# Mutating a nanobody against an Enterobacterales resolvase/recombinase

Target, an Enterobacterales resolvase/recombinase: MALLGYARVSTSQQKLDIQIASLKQAGVREDRIFTDKMTGKTDDREGLKKLLARAERDDTIICTKMDRLGRNTADMIKIVDNCYKKGIPLRFLDNHLSTEGIAESI

Starting nanobody, numbered sequentially along the chain: EVQLQESGGGLVQAGGSLRLSCAASGSISNYDIMGWYRQAPGKQREVVAVIKSDGITDYVDSVKGRFTISRDNAKNTVYLQMNSLKPEDTAVYYCNVIRLRRYVRREWGKGTLVTVSS

The predicted pose of the binder on its target:
Amino acid sequence: MALLGYARVSTSQQKLDIQIASLKQAGVREDRIFTDKMTGKTDDREGLKKLLARAERDDTIICTKMDRLGRNTADMIKIVDNCYKKGIPLRFLDNHLSTEGIAESI
Amino acid sequence: EVQLQESGGGLVQAGGSLRLSCAASGSISNYDIMGWYRQAPGKQREVVAVIKSDGITDYVDSVKGRFTISRDNAKNTVYLQMNSLKPEDTAVYYCNVIRLRRYVRREWGKGTLVTVSS
């Protein structure tokens, strides 16, 4: 049951380093932090793909904000749903949000 | 806990239009994301369209330009206008609201069937 981190920015290495520092402060080992930068017009998310391939049931994925996970809200919801199905909790540091104990109506 | 009830489904010929409504039993202004999902026979439920509390909308590629999500906070209702319908759009459509507080909370409607005949 590992803590895995994800950080993403559009262009700024300084903003990326701030996210990485926040993840380390939350207890994520540096070698378990996956990163992406948007490079111009591409949306290739190699870091996220590697993270999702490595993550196993009962691992926890930590990001600073939800909008780091997806290109838009629909994409983010797909990612959250996939992690939920696999038993992988997500935590978002900036607004203290967690998918642990997710409640759904029937 | 908000209860959601969809309406507006039915049988329509390809190229036709339908407008779905999702009435909530309470205020939807407390929710961060509202949306429509669909489940075709033998397939998993998938997101179709979402609208955030700030009014920003997003769509899956298969419905862009044909479907429009909107809401009326005074009526606590979310709408899905579906134009240029195709047989591939045949599914049970569910509305959903998501609250992003300490824990993610989602409330689902009971669904409304849309059948598009060729």
């Amino acid at each position: 049951m590992a803590l895995l981190g994800y950080a993403r920015v559009s262009t700024s290495q300084q903003k990326l380093d701030i996210q990485i520092a926040s993840l380390k402060q939350a207890g994520v080992r540096e070698d378990r932090i996956f990163t992406d930068k948007m490079t111009g017009k591409t949306d290739d998310r190699e870091g996220l793909k590697k993270l999702l391939a490595r993550a196993e049931r009962d691992d926890t994925i930590i990001c600073t904000k939800m909008d780091r996970l997806g290109r838009n809200t629909a994409d983010m919801i797909k990612i959250v749903d996939n992690c939920y199905k696999k038993g992988i909790p997500l935590r978002f540091l900036d607004n203290h949000l967690s998918t642990e104990g997710i409640a759904e109506s029937i | 806990e908000v209860q959601l009830q969809e309406s507006g489904g039915g049988l329509v010929q390809a190229g036709g239009s339908l407008r779905l409504s999702c009435a909530a039993s309470g205020s939807i202004s407390n929710y961060d994301i509202m949306g429509w999902y669909r489940q075709a026979p033998g397939k998993q439920r998938e997101v179709v369209a979402v609208i955030k509390s700030d009014g920003i909308t997003d769509y899956v590629d298969s419905v862009k330009g044909r479907f429009t999500i909107s809401r009326d906070n005074a009526k606590n209702t979310v709408y899905l206008q579906m134009n240029s319908l195709k047989p591939e759009d045949t599914a049970v459509y569910y509305c959903n609201v998501i609250r992003l507080r300490r824990y993610v909370r989602r409330e689902w409607g009971k669904g409304t069937l849309v059948t598009v005949s060729s």

Every structure and binding outcome here is a computational prediction, not a measurement.

## I98T + R106K

In the nanobody's CDR3, Ile98 grazes target Ile77, while Arg106 forms salt bridges with target Asp81 and Glu104. The pair is predicted to be tolerated, without gain, so the starting design remains the parent sequence. Thr98 makes no lasting contact, but Lys106 keeps the Asp81 bridge and arginine's backbone hydrogen bonds, which may suffice.

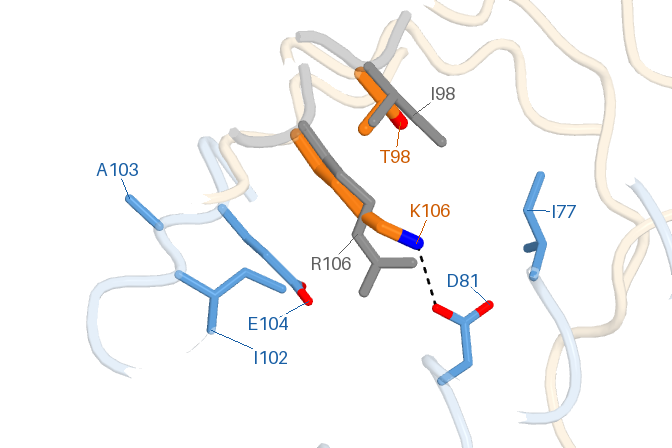
I98T + R106K near target Ile77, Asp81 and Glu104, with old side chains gray, new ones orange and target residues blue. Each close-up shows one of several predicted models, with close polar atoms joined by dashes; the text goes by what most predictions agree on, which may be fewer bonds.

## R102N + Y103S

Arg102 pairs backbone to backbone with target Ser98, and Tyr103 rests against target Ser98 and Glu100. Predicted affinity is far lower, and the mutant cannot be placed reliably. Serine may offer too little surface, though either mutation could be responsible.

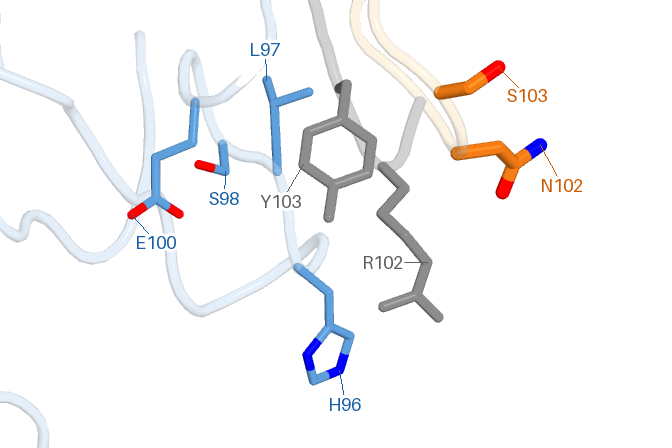
R102N + Y103S overlaid on the parent pose, near target Ser98 and Glu100.

## I33S + R106H

Ile33 in CDR1 touches target Thr73, and Arg106 bridges to target Asp81 and Glu104. This mutant is predicted to weaken binding greatly, leaving its position uncertain. Histidine, shorter than arginine or lysine and mostly uncharged, may miss Asp81; serine also removes nonpolar surface.

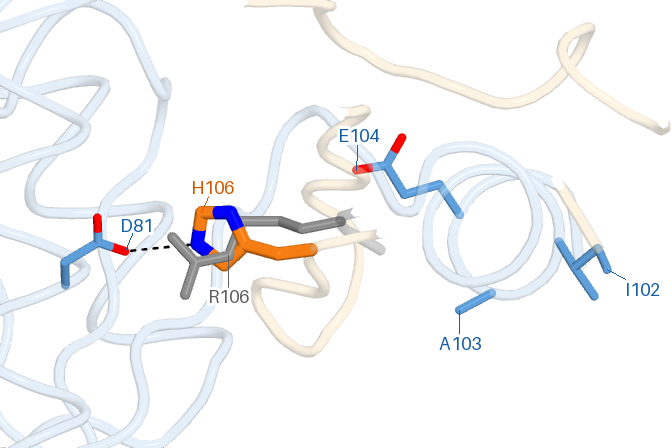
R106H near target Asp81 and Glu104.

## Y103L + V104M

Tyr103 lies against target Ser98 and Glu100, and Val104 against target Leu97, Thr99 and Ile102. The predicted effect is positive, and this becomes the parent sequence. Leu103 meets target Gly101, while Met104 keeps the backbone bond to Ser98 and reaches target Val80. Methionine's length may suit this nonpolar patch, but its contribution is not isolated.

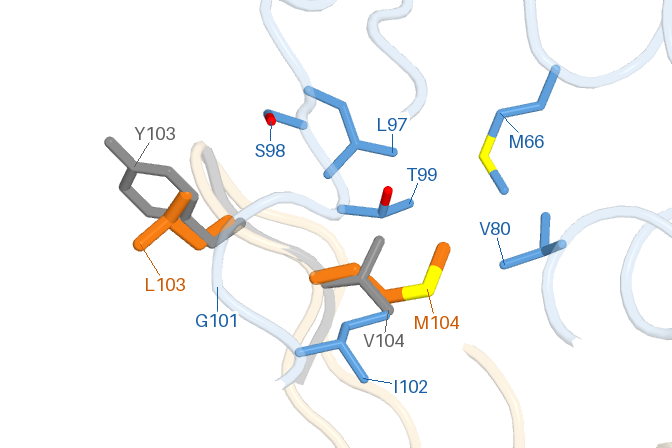
Y103L + V104M near target Val80, Ser98, Gly101 and Ile102.

## D58L + R101I

Asp58 in CDR2 sits against target Asn72 and hydrogen-bonds to the backbone and side chain of target Thr73. Arg101 only brushes target Leu97. The mutations are predicted to be severely damaging, and no dependable complex emerges. Leucine's side chain cannot hydrogen-bond, making position 58 the likelier cause.

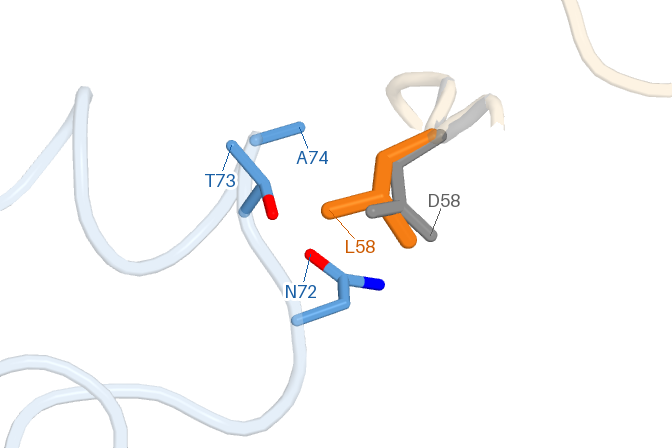
D58L overlaid on the parent pose, near target Asn72 and Thr73.

## L103F + E107T

Leu103 touches target Gly101, and Glu107 has no persistent contact in this parent. Together, the mutations are predicted to strengthen binding, and both are carried forward. Phe103 regains the target Ser98 and Glu100 contacts that tyrosine had, and Thr107 hydrogen-bonds to target Ser105, although Met104 leaves Val80. Either the broad ring or the new bond could explain the gain.

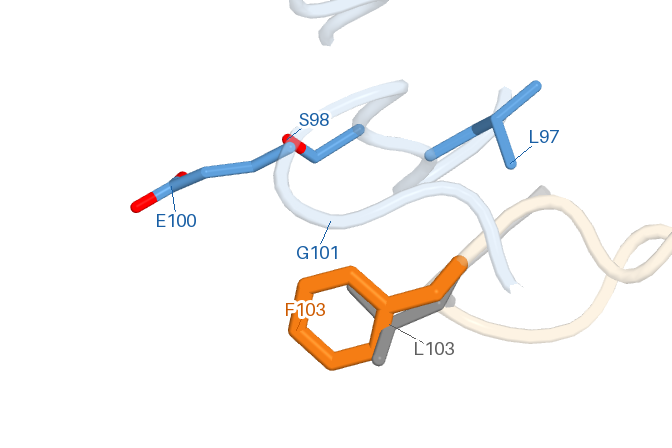
L103F near target Ser98, Glu100 and Gly101.

## M104L + R106Q

Met104 now contacts target Ile102 and bonds to the backbone of target Ala103, while Arg106 holds its salt bridges. Predicted affinity falls sharply, and the binding geometry is unresolved. Glutamine gives up both charge and reach toward target Asp81, and branched leucine may fit differently from methionine.

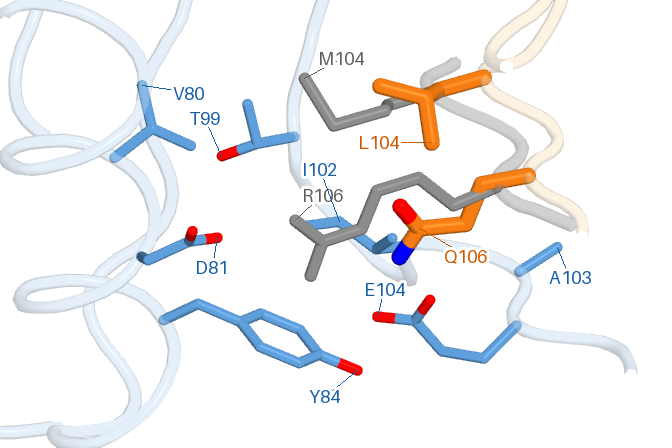
M104L + R106Q overlaid on the parent pose, near target Asp81, Ile102 and Ala103.

## I33L + F103D

Ile33 lightly touches target Thr73 and Ile77, and Phe103 covers target Ser98 and Glu100. The predicted effect is strongly negative. Leu33 settles against Thr73 and the nanobody's Tyr37 gains a hydrogen bond to target Asp81, but Asp103 contacts only Gly101. Losing the ring and putting a negative charge near Glu100 probably outweigh those gains.

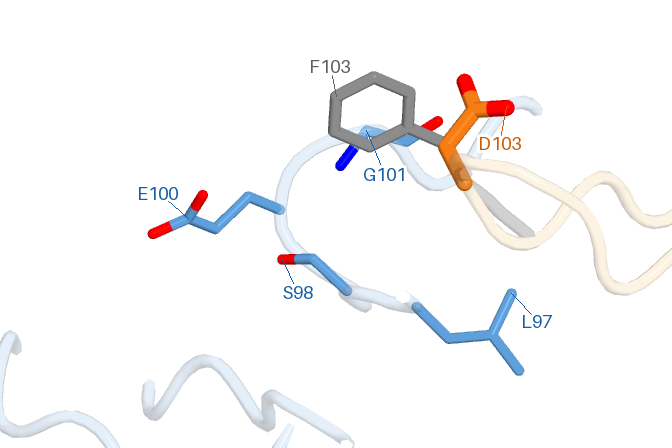
F103D near target Ser98, Glu100 and Gly101.

## D58E + Y59F

Asp58 hydrogen-bonds to target Thr73, while its neighbor Tyr59 skims target Asn72 and Ala74. This pair is predicted to weaken binding. Glu58 bonds to the backbone of Thr73 and Ala74 but loses the Thr73 side-chain bond, and Phe59 has no stable contact. Glutamate may be too long for this site.

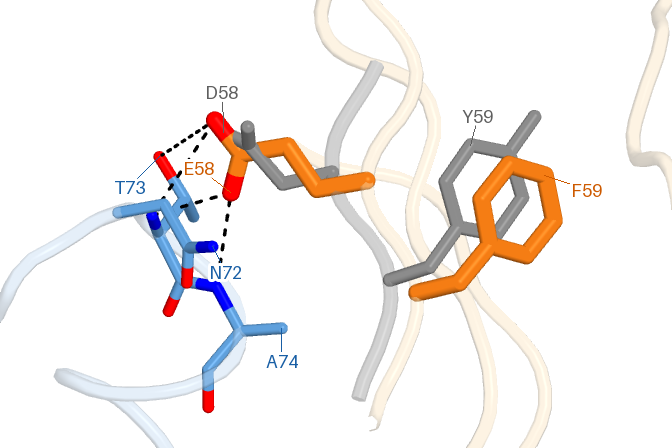
D58E + Y59F near target Asn72, Thr73 and Ala74.

## D58M + R106V

Asp58 bonds to target Thr73, and Arg106 to target Asp81 and Glu104. Predicted affinity is much lower, with no trustworthy placement. Both replacements are nonpolar, so the mutant probably loses polar anchors at two separate sites.

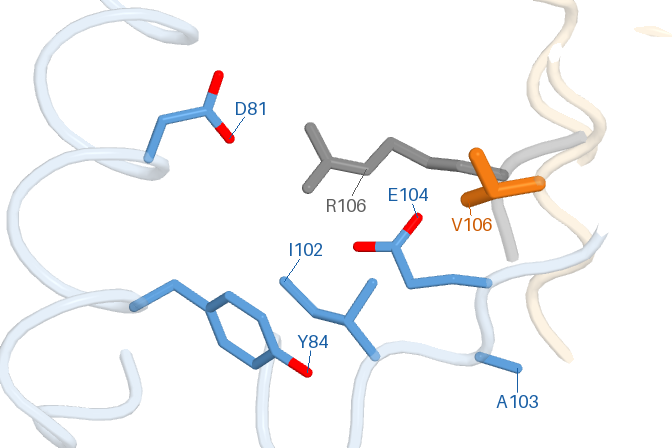
R106V overlaid on the parent pose, near target Asp81 and Glu104.

## D58N + R106Y

The parent still has Asp58 at target Thr73 and Arg106 at target Asp81 and Glu104. These mutations are predicted to be advantageous, giving a new parent sequence. Asn58 keeps the bond to the Thr73 backbone and touches target Asn72 and Ala74. Tyr106 hydrogen-bonds to Asp81 and leans on target Ile102, and framework Tyr37 also bonds to Asp81.

A salt bridge therefore seems dispensable if the side chain can reach Asp81 with a hydrogen-bond donor. The two mutations' contributions cannot be separated.

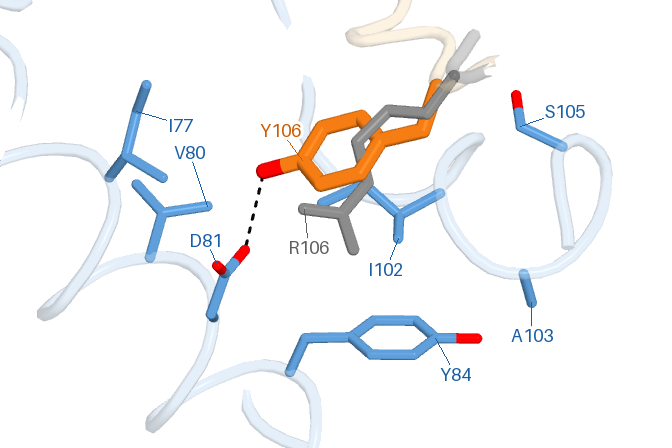
R106Y near target Asp81, Ile102 and Ser105.

## N30G + Y59D

Asn30 in CDR1 has no regular target contact, and Tyr59 just reaches target Ala74. Predicted affinity is essentially unchanged, and the parent stays. Gly30 and Asp59 engage the target as little as their predecessors, suggesting that both positions are peripheral.

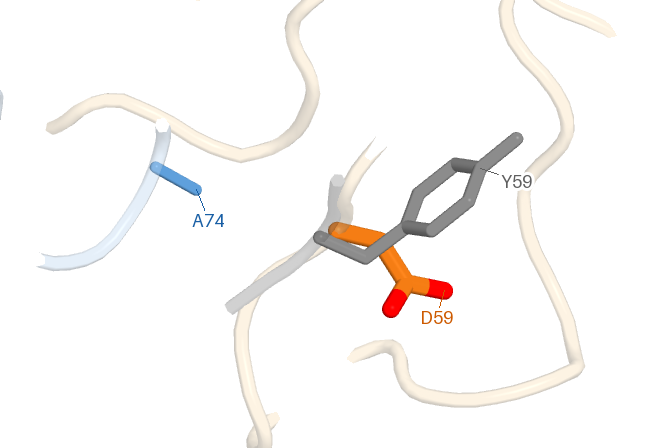
Y59D near target Ala74.

## F103L + Y106L

Phe103 spans target Ser98, Glu100 and Gly101, while Tyr106 engages target Asp81 and Ile102. Replacing both rings is predicted to be very damaging, and the pose becomes unreliable. Leu103 served in an earlier parent, so suspicion falls more on Leu106, which cannot hydrogen-bond to Asp81.

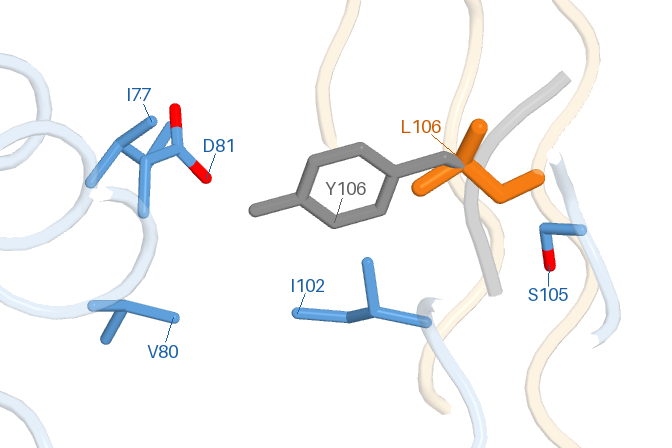
Y106L overlaid on the parent pose, near target Asp81 and Ile102.

## L100D + R105E

In CDR3, Leu100 nestles against target Met66 and Leu97, and Arg105 forms a salt bridge with target Glu104. The mutant is predicted to weaken binding drastically and finds no convincing arrangement. Asp100 would put charge against nonpolar side chains, and Glu105 would repel Glu104; either could be enough.

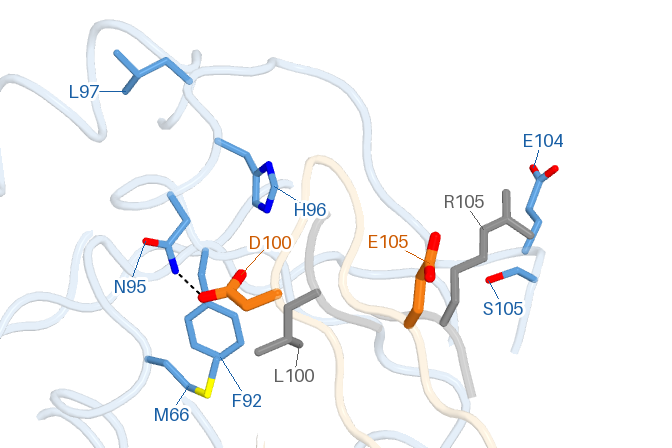
L100D + R105E near target Met66, Leu97 and Glu104.

## I33H + R105M

Ile33 now rests on target Thr73 and Ile77, and Arg105 pairs with target Glu104. The predicted effect is heavily negative, with the complex poorly defined. Methionine cannot keep the salt bridge, and a polar histidine ring may fit badly beside Ile77.

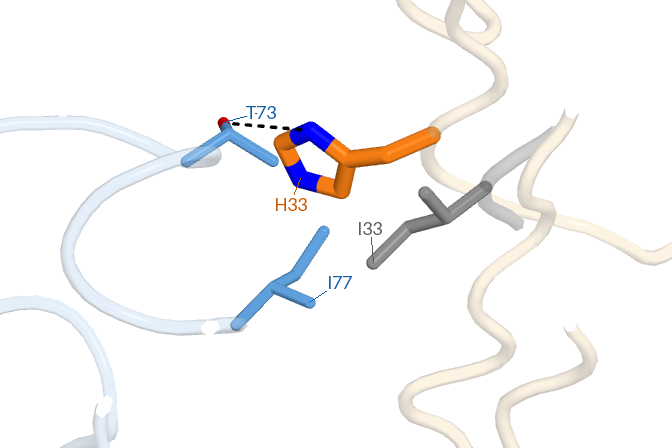
I33H near target Thr73 and Ile77.

## L100F + Y106M

Leu100 contacts target Met66 and Leu97, and Tyr106 hydrogen-bonds to target Asp81. Predicted affinity drops steeply, and the model gives no firm placement. Methionine has length but no donor for Asp81, while phenylalanine may crowd the space that leucine fills.

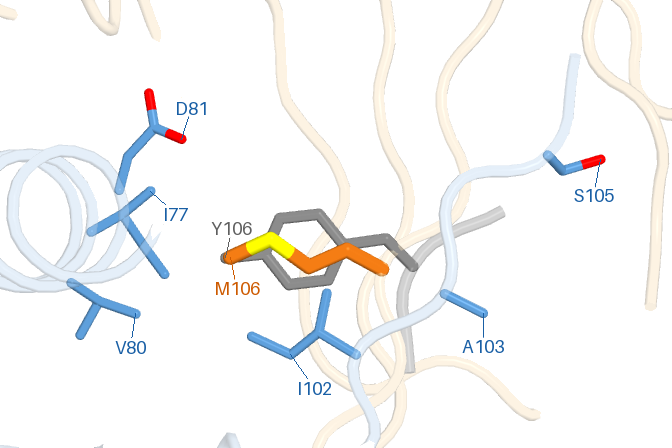
Y106M near target Asp81 and Ile102.

## V50N + R102M

Val50 in CDR2 lies against target Thr73 and Ala74, and Arg102 bonds through its backbone to target Ser98. The pair is predicted to be highly damaging, leaving the orientation in doubt. Asparagine may be too polar for valine's place. Methionine could keep the backbone bond, so the contacts do not explain any cost at 102.

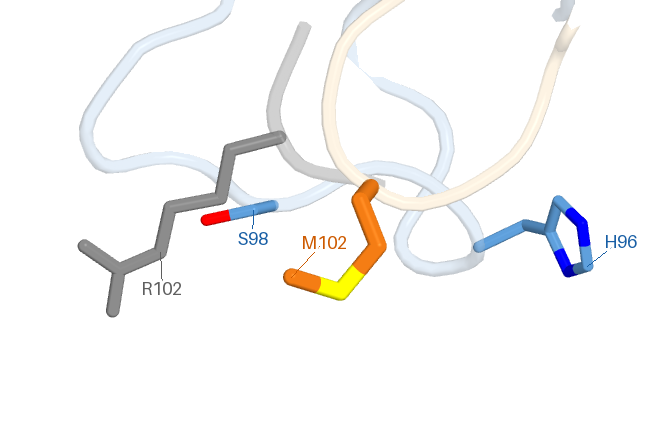
R102M near target His96 and Ser98.

## N58I + Y59D

Asn58 hydrogen-bonds to the backbone of target Thr73, and Tyr59 grazes target Ala74. This mutant is predicted to weaken binding markedly, with no credible docking. Since Y59D was tolerated alongside N30G, Ile58 is the probable cause, consistent with the other nonpolar replacements there.

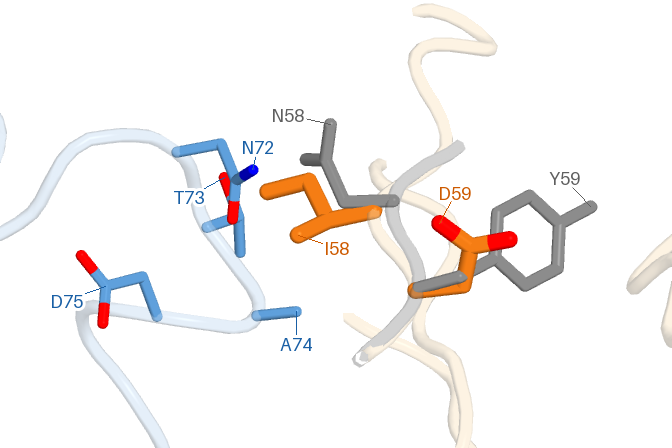
N58I + Y59D overlaid on the parent pose, near target Asn72, Thr73 and Ala74.

## R102L + F103H

Arg102 pairs with the backbone of target Ser98, and Phe103 lies across target Ser98, Glu100 and Gly101. Predicted affinity is lower, so the parent is retained. Leu102 preserves the backbone pairing, but His103 trades the ring's packing for a hydrogen bond to the Glu100 backbone, and Tyr106 loses its backbone bond to target Ser105. The new bond apparently does not make up for these losses.

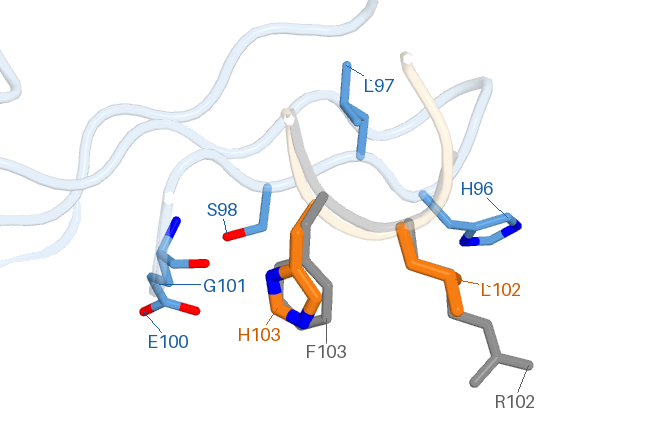
R102L + F103H near target Ser98, Glu100 and Gly101.

## What the target wants from a binder

The best design carries D58N + Y103F + V104M + R106Y + E107T. Its interface is modelled with confidence, and its predicted affinity is far higher than that of the starting nanobody.

Final sequence: EVQLQESGGGLVQAGGSLRLSCAASGSISNYDIMGWYRQAPGKQREVVAVIKSDGITNYVDSVKGRFTISRDNAKNTVYLQMNSLKPEDTAVYYCNVIRLRRFMRYTWGKGTLVTVSS

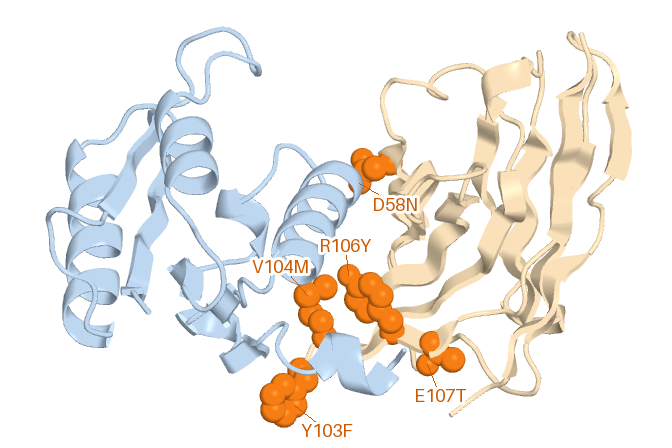
The final complex, with the target pale blue, the nanobody pale orange and the side chains that differ from the start as orange spheres.

Because mutations came in pairs, the preferences at single positions are inferences. The predictions favor a CDR3 that pairs its backbone with target Ser98 through positions 102 and 104 and covers the nearby nonpolar surface. They favor leucine at 100 against target Met66 and Leu97, phenylalanine at 103, and methionine at 104 reaching target Met66, Val80 and Leu97. Position 105 appears to need a positive charge for target Glu104. Position 106 suits a long hydrogen-bond donor for target Asp81: tyrosine, arginine or lysine. Thr107 has no steady contact in the final model, so its value is uncertain.

Along the target helix from Thr73 to Lys85, the predictions favor nonpolar Ile33, Val47 and Val50, with framework Tyr37 and Gln44 hydrogen-bonding to target Asp81 and Lys85. Position 58 suits a short polar residue, asparagine or aspartate, bonded to the target Thr73 backbone. Positions 30, 59 and 98 seem more forgiving.

The predictions disfavor nonpolar residues at 58, shorter or purely nonpolar ones at 106, polar ones at 33 and 50, small or polar ones at 103, and negative charges at 100, 103 and 105.